Side-chain swaps in a minibinder against an Apea-like HEPN protein

The target is an Apea-like HEPN domain-containing protein from Bacteroidota.

Target sequence: MTSNEKNFYSQIGQISIGFSNLESQIKELIYILIKSENEFVSSILLEDNSISQNLKLLLKLSKFHEIEEEKIRGLHNSIDKIRINRNLFIHGLWSFKEDEDGLVFICEIRKVTFKKVSSGFVKYLNNFLTFKSEDFEEELLQIKNCSKIAKEIIEDIEEN

Starting binder: MKLNIVIEPIGESDDSGAIARDLAAIIREKLEKHAPDAESATVRVVEGTDPEGRRQFDIEIEFDLKPQ

Folding the sequences together gives this model.
Amino acid sequence: MTSNEKNFYSQIGQISIGFSNLESQIKELIYILIKSENEFVSSILLEDNSISQNLKLLLKLSKFHEIEEEKIRGLHNSIDKIRINRNLFIHGLWSFKEDEDGLVFICEIRKVTFKKVSSGFVKYLNNFLTFKSEDFEEELLQIKNCSKIAKEIIEDIEEN
Amino acid sequence: MKLNIVIEPIGESDDSGAIARDLAAIIREKLEKHAPDAESATVRVVEGTDPEGRRQFDIEIEFDLKPQ
Repeated sequence: MTSNEKNFYSQIGQISIGFSNLESQIKELIYILIKSENEFVSSILLEDNSISQNLKLLLKLSKFHEIEEEKIRGLHNSIDKIRINRNLFIHGLWSFKEDEDGLVFICEIRKVTFKKVSSGFVKYLNNFLTFKSEDFEEELLQIKNCSKIAKEIIEDIEEN
Repeated sequence: MKLNIVIEPIGESDDSGAIARDLAAIIREKLEKHAPDAESATVRVVEGTDPEGRRQFDIEIEFDLKPQ
């Protein structure tokens, strides 16, 4: 395993762990904004929720409380983008290509698409997306930025 | 055991209570789905006033938890 392959696996791992920590921070925001003496309501509200459902709930809570709505809306939008890329990175079929411009990471997406074509009605498409190390660095930076914003909101709410 | 839980807005409340009612509906749905031991559950939006005299809409949750 080359040094570049080890670095790739490390970046994917950091993205995975970082996103999980971000998910936990979103849950913490929901717990804080419920402001219940009893954690029962917070627990049932979060039961079986995806991150997408928690982000929608968090936005509703920010509107209910009239607190940090703009920052929370920004988090919602940023995490939606991060989630899409994170899902690709975690579930993708990866191969590597090395050329003069450096190491290129190829993510294969297998999907069935039904299109009318001149010779028939059905076409299967394999889509390939290409990435460089900078793309993983950018994804990780965006996760860290969202985590910083989430922490700042938590601290601001708890000071009041 | 009886539980009475009140969720009050931190900032200025929405004058119409629409957001409070939307959240109350979500809480009601979650109670029905995930809290089978919570009997006679009610989730209400209750109108009051904040310290500045503006309309405030609280979410009140009341239910009995069955003993095991």

All structures and binding changes here are computed rather than measured, and reflect how a prediction model rates each variant's interface.

Step 1. Swapping I5P, P9F, G11A and A18E into the starting binder is expected to reduce affinity. Originally, Ile5 rests on target Asn38 and Val41, Pro9 meets target Phe64, and Gly11 forms a backbone hydrogen bond with target His65, while Ala18 has no steady partner. The variant cannot be placed reliably, though proline, lacking a backbone NH, may disturb the first strand. The start remains the current lead.

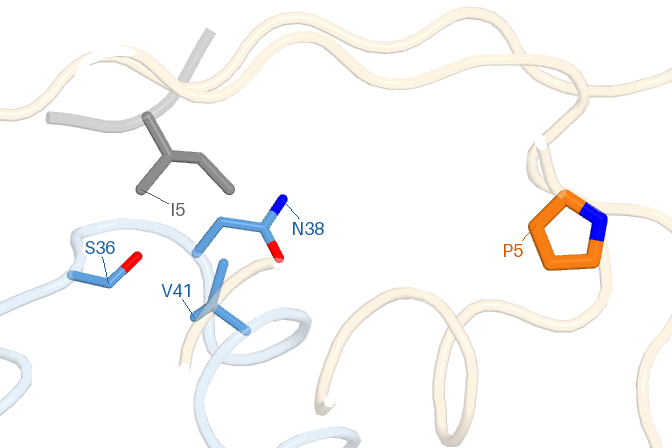
I5P overlaid on the earlier pose, with the old side chain gray, the new one orange, and target Ser36, Asn38 and Val41 blue. Only one of the repeated predictions is pictured each time, with dashes for its possible hydrogen bonds; a bond that most other predictions lack is treated as absent in the text.

Step 2. With I5N, I7R, I27Y and F57W, the design ranks lower. Ile5, Ile7 and Ile27 cover hydrophobic target residues, including Val41, Ile34 and Leu45 respectively, and Phe57 grazes target Phe64. The new contacts are uncertain, but two polar side chains on the first strand plausibly suit that surface poorly.

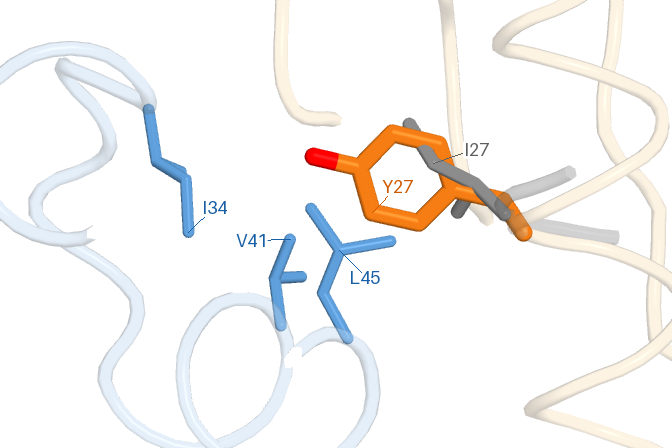
I27Y with target Ile34, Val41 and Leu45.

Step 3. Predicted affinity decreases with I7L, I10K, K30L and F63V. Leucine cannot reproduce the hydrogen bonds from the helix's Lys30 to target Asn49 and the Glu47 backbone. The other swaps alter residues lying against target Ile34, Phe64, His65 and Phe40, and without a dependable pose the blame cannot be assigned.

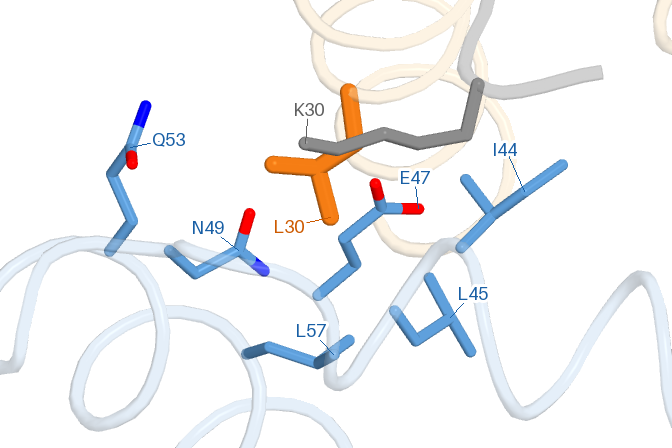
K30L with target Ile44, Leu45, Glu47 and Asn49.

Step 4. The pair I10L and I27Y is expected to hurt. Ile10, in the loop after the first strand, touches target Lys35 and His65, while Ile27 in the helix sits on target Leu45. No clear binding mode emerges, so the contacts leave the cause open.

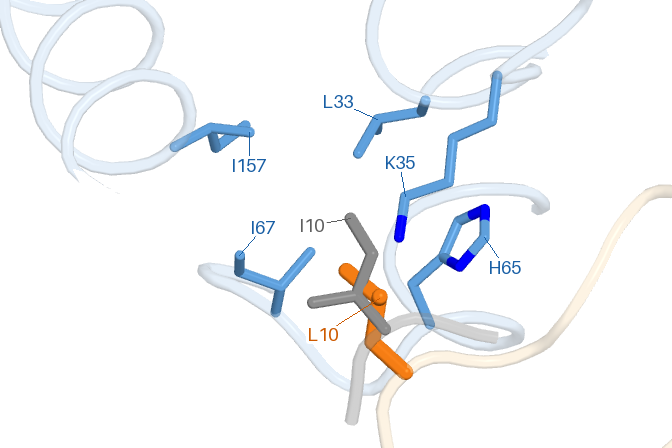
I10L with target Lys35, His65 and Ile67.

Step 5. A20M alone is inferior by the score. The small Ala20 side chain lies against target Phe64, and where methionine would go is unresolved. The extra bulk may be hard to accommodate with the rest of the starting interface unchanged.

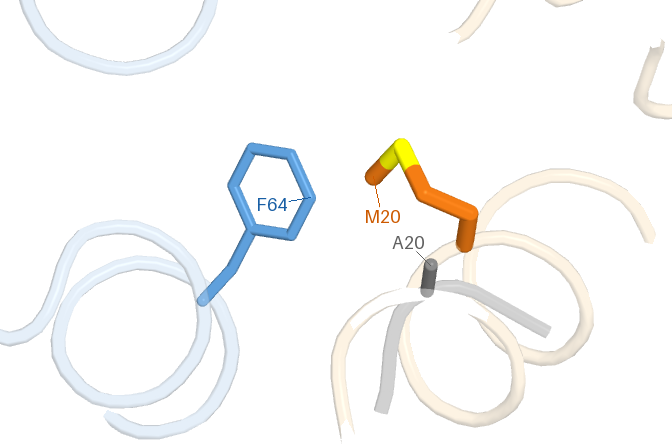
A20M beside target Phe64.

Step 6. L23M ranks far lower. Leu23 reaches from the helix to target Lys60, Leu61 and Phe64. Methionine is also hydrophobic, yet the variant has no trustworthy pose, which suggests that side-chain shape matters here.

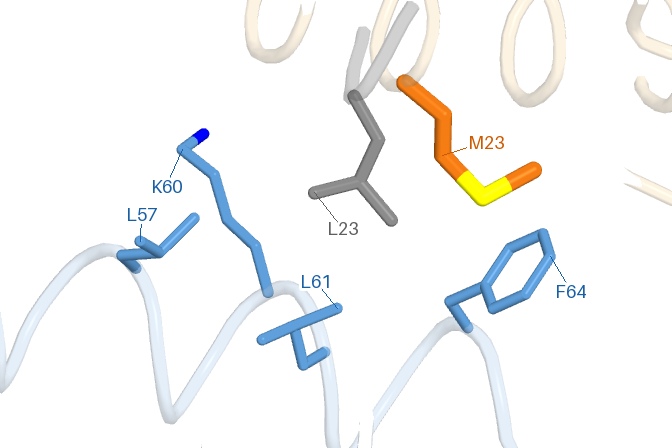
L23M overlaid on the earlier pose, with target Lys60, Leu61 and Phe64.

Step 7. L23V is expected to reduce affinity. Its placement is also uncertain, but valine is shorter and less favorable in helices, so it may fall short of the target patch that Leu23 covers.

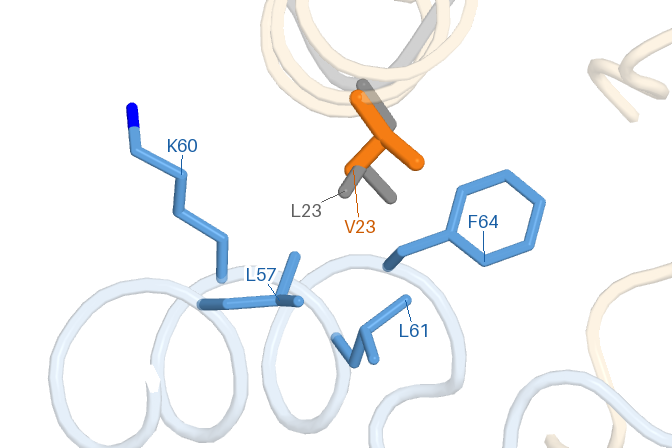
L23V with target Leu57, Lys60, Leu61 and Phe64.

Step 8. With A20D, D22H, L31Y and L65R, predicted affinity decreases sharply. The swaps remove Asp22, which forms a salt bridge with target Lys60, enlarge a residue touching target Ile44, and put charges where Ala20 and Leu65 meet target Phe64 and Phe40. Any of these could be costly, and the modelled complex is too uncertain to say which.

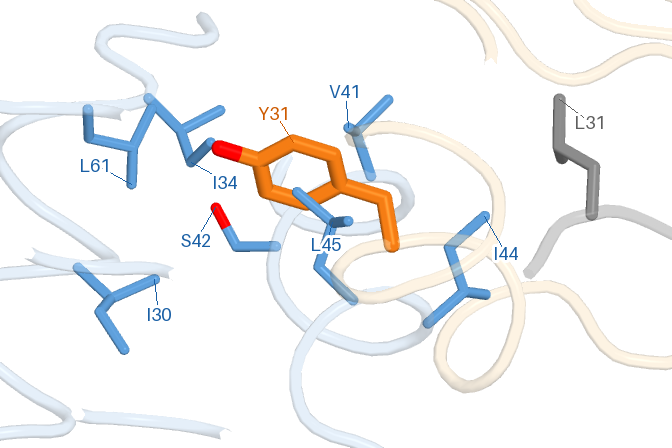
L31Y overlaid on the earlier pose, with target Val41, Ile44 and Leu45.

Step 9. Together, I5L and I10L are expected to enhance affinity. Leu5 keeps target Val41 and trades target Asn38 for Ile34 and Ser36. Leu10 retains its packing and backbone hydrogen bond with target His65 but leaves target Lys35. Elsewhere, binder Leu3 gains target Phe40 and Val41, and the Asn4 backbone bonds to target Asn38, while binder Ala20 and Leu23 lose packing. The first strand may now sit better on the hydrophobic surface, though neither swap is tested alone. This becomes the current lead.

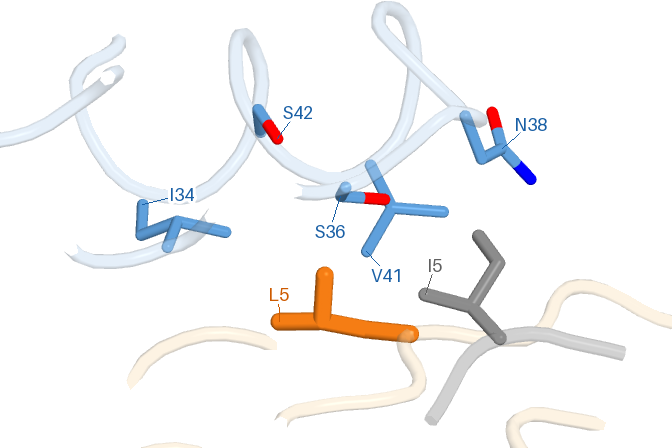
I5L with target Ile34, Ser36, Asn38 and Val41.

Step 10. Adding E12K, S13Y, D22Y and I27M gives a design that is far inferior by the score. In the current lead, the Glu12 backbone and Ser13 engage target Glu66, Asp22 pairs with target Lys60, and Ile27 touches target Leu45. Losing the salt bridge is one possible cause, as in step 8, but there is no reliable pose to check.

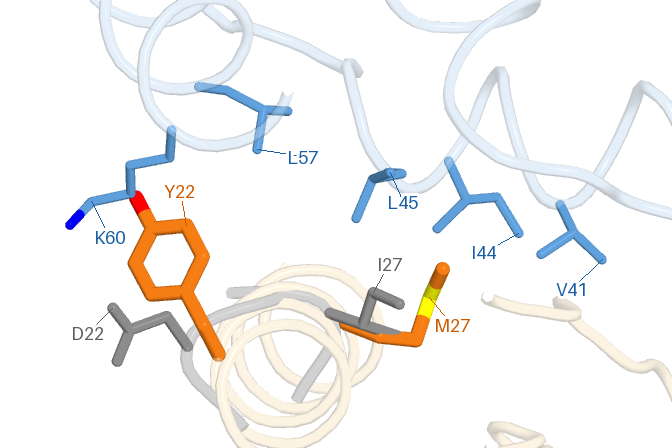
I27M and D22Y with target Val41, Leu45 and Lys60.

Step 11. The set S16V, I26V, I27L and H34N is expected to hurt considerably. Val16 still touches target Phe64 but loses serine's hydrogen bond to its backbone. Asn34 keeps target Glu47 and loses Asp48, and binder Asn4 releases target Asn38. Val26 and Leu27 both retain target Leu45, with Leu27 adding Val41, so the lost polar contacts may outweigh the added packing.

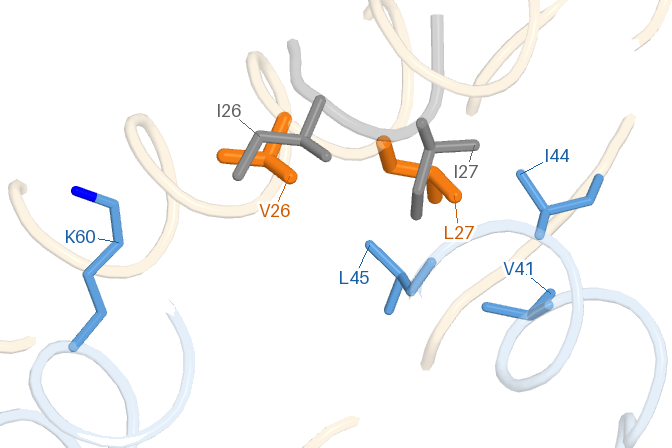
I27L and I26V with target Val41, Ile44 and Leu45.

Step 12. Predicted affinity increases with A20M, I27Y, L31M and H34F. Where Ile27 touches only target Leu45, Tyr27 spans target Val41, Ile44 and Leu45 and hydrogen bonds to the Val41 backbone, a good use of a ring tipped with a hydroxyl. Met20 settles against target Phe64, Met31 only brushes target Ile44, and Phe34 loses histidine's contacts with target Glu47 and Asp48. A20M and I27Y both appear in earlier, lower-ranking designs, so their value probably depends on the surrounding residues. All four swaps enter the current lead.

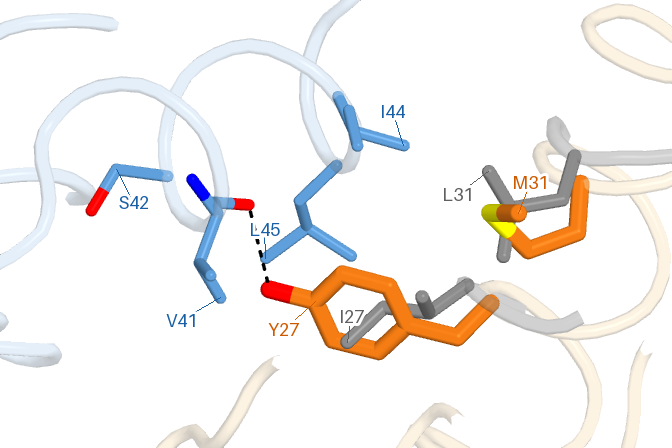
I27Y and L31M with target Val41, Ile44 and Leu45.

Step 13. F34H, a return to the original residue, ranks higher. Phe34 has no steady partner, whereas His34 lies against target Ile44, Glu47 and Asp48, so a polar ring seems to suit this acidic edge. Binder Lys30 gains target Leu45 and Met31 gains target Phe40, although binder Lys33 loses a salt bridge to target Asp48. The swap is carried forward.

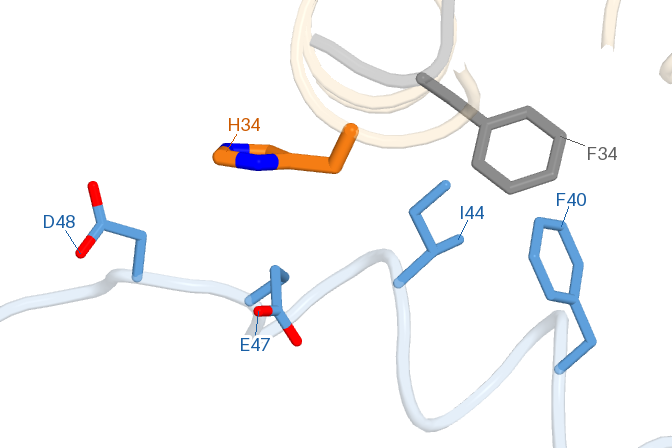
F34H with target Phe40, Ile44, Glu47 and Asp48.

Step 14. E8A with S16T leaves predicted affinity about the same. Binder position 8 only skims target Phe64 and His65 with either side chain, and Thr16 meets target Phe64 as serine does. The current lead stays as it is.

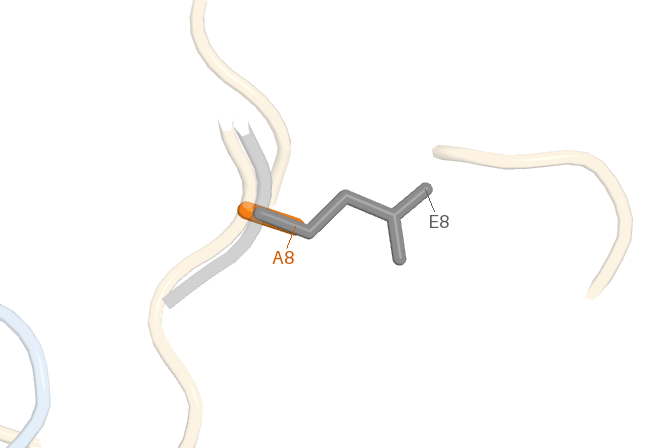
E8A, with no target residue near enough to draw.

Step 15. The combination N4D, E8D, L10V and S16N ranks far lower. Asn4 and Glu8 hardly reach the target, while Leu10 holds target His65 and Ser16 touches target Phe64. That makes the latter two positions likelier suspects, but the variant's contacts cannot be established.

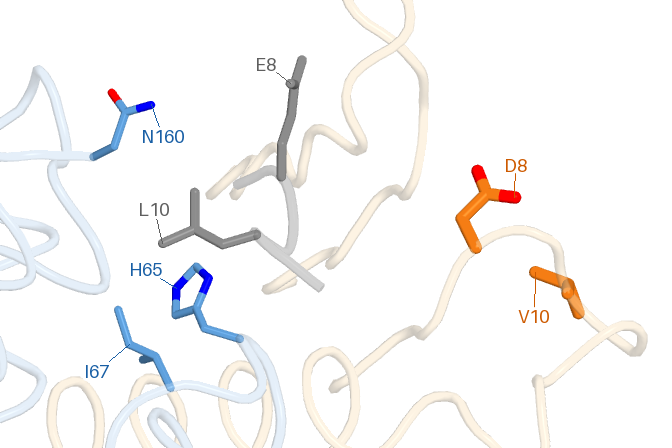
L10V and E8D overlaid on the earlier pose, with target His65, Ile67 and Asn160.

Step 16. K30G is expected to reduce affinity greatly. Lys30 lies across target Ile44 and Leu45 and hydrogen bonds to target Asn49 and the Glu47 backbone. Glycine has no side chain for either job and may also loosen the helix, which could explain why no convincing pose remains.

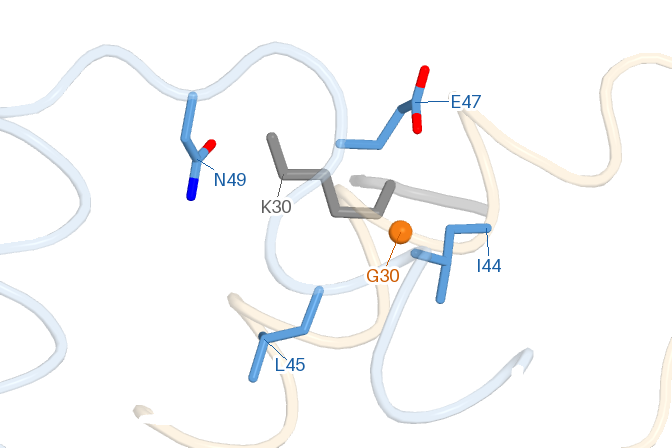
K30G overlaid on the earlier pose, with target Ile44, Leu45, Glu47 and Asn49.

Step 17. With I7Q, E8R, L10E and S13D, the design is inferior by the score. Gln7 keeps target Phe64 but loses Ile34 and His65, and Arg8 stays peripheral. Glu10 and neighboring Gly11 lose their backbone hydrogen bonds to target His65, and Asp13 lets go of target Glu66. The loop appears to peel away, perhaps for want of its hydrophobic anchors, and the swaps are dropped.

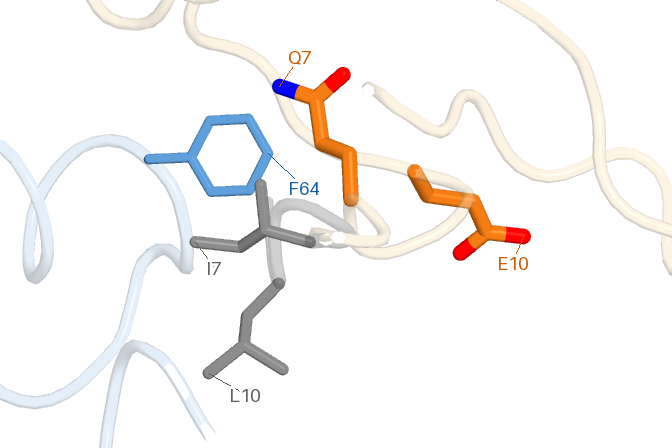
I7Q and L10E near target Phe64, with the old binder overlaid on the new pose.

The best design overall comes from step 13. It carries I5L, I10L, A20M, I27Y and L31M, ranks far higher than the start, and has a confidently predicted interface.

Final binder: MKLNLVIEPLGESDDSGAIMRDLAAIYREKMEKHAPDAESATVRVVEGTDPEGRRQFDIEIEFDLKPQ

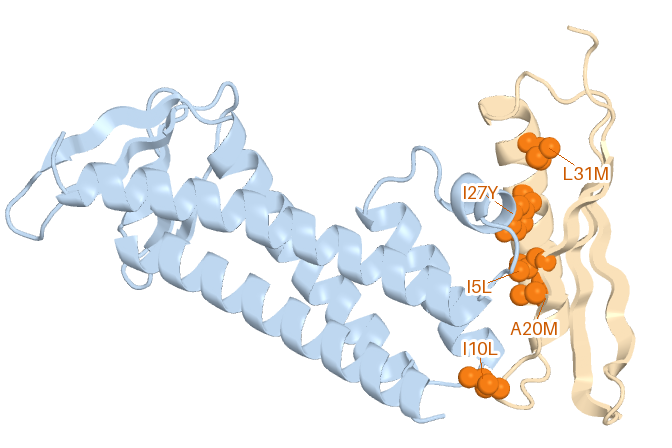
The final complex, with the target pale blue, the binder pale orange, and side chains that differ from the start as orange spheres.

For this target, the predictions favor a hydrophobic binding face with specific polar contacts at its rim. On the binder's first strand, Leu3, Leu5 and Ile7 cover target Phe40, Val41, Ile34 and Phe64. The following loop, with leucine at position 10, offers backbone hydrogen bonds to target His65 and Glu66. On the helix, Ile19 and Met20 meet target Phe64, while Leu23 and Tyr27 meet target Leu45. The bulkier Met20 and Tyr27 are favored only in combination with the other retained swaps.

At the rim, the best-supported choices are lysine at binder position 30, which both packs and hydrogen bonds, and histidine over phenylalanine at 34, beside target Glu47 and Asp48. An acid at 22 facing target Lys60 also looks useful, though it is never changed alone. The predictions disfavor removing the Lys30 side chain, putting methionine or valine at 23 in the starting design, and sets of swaps that make binder positions 5, 7, 10 or 20 polar or charged.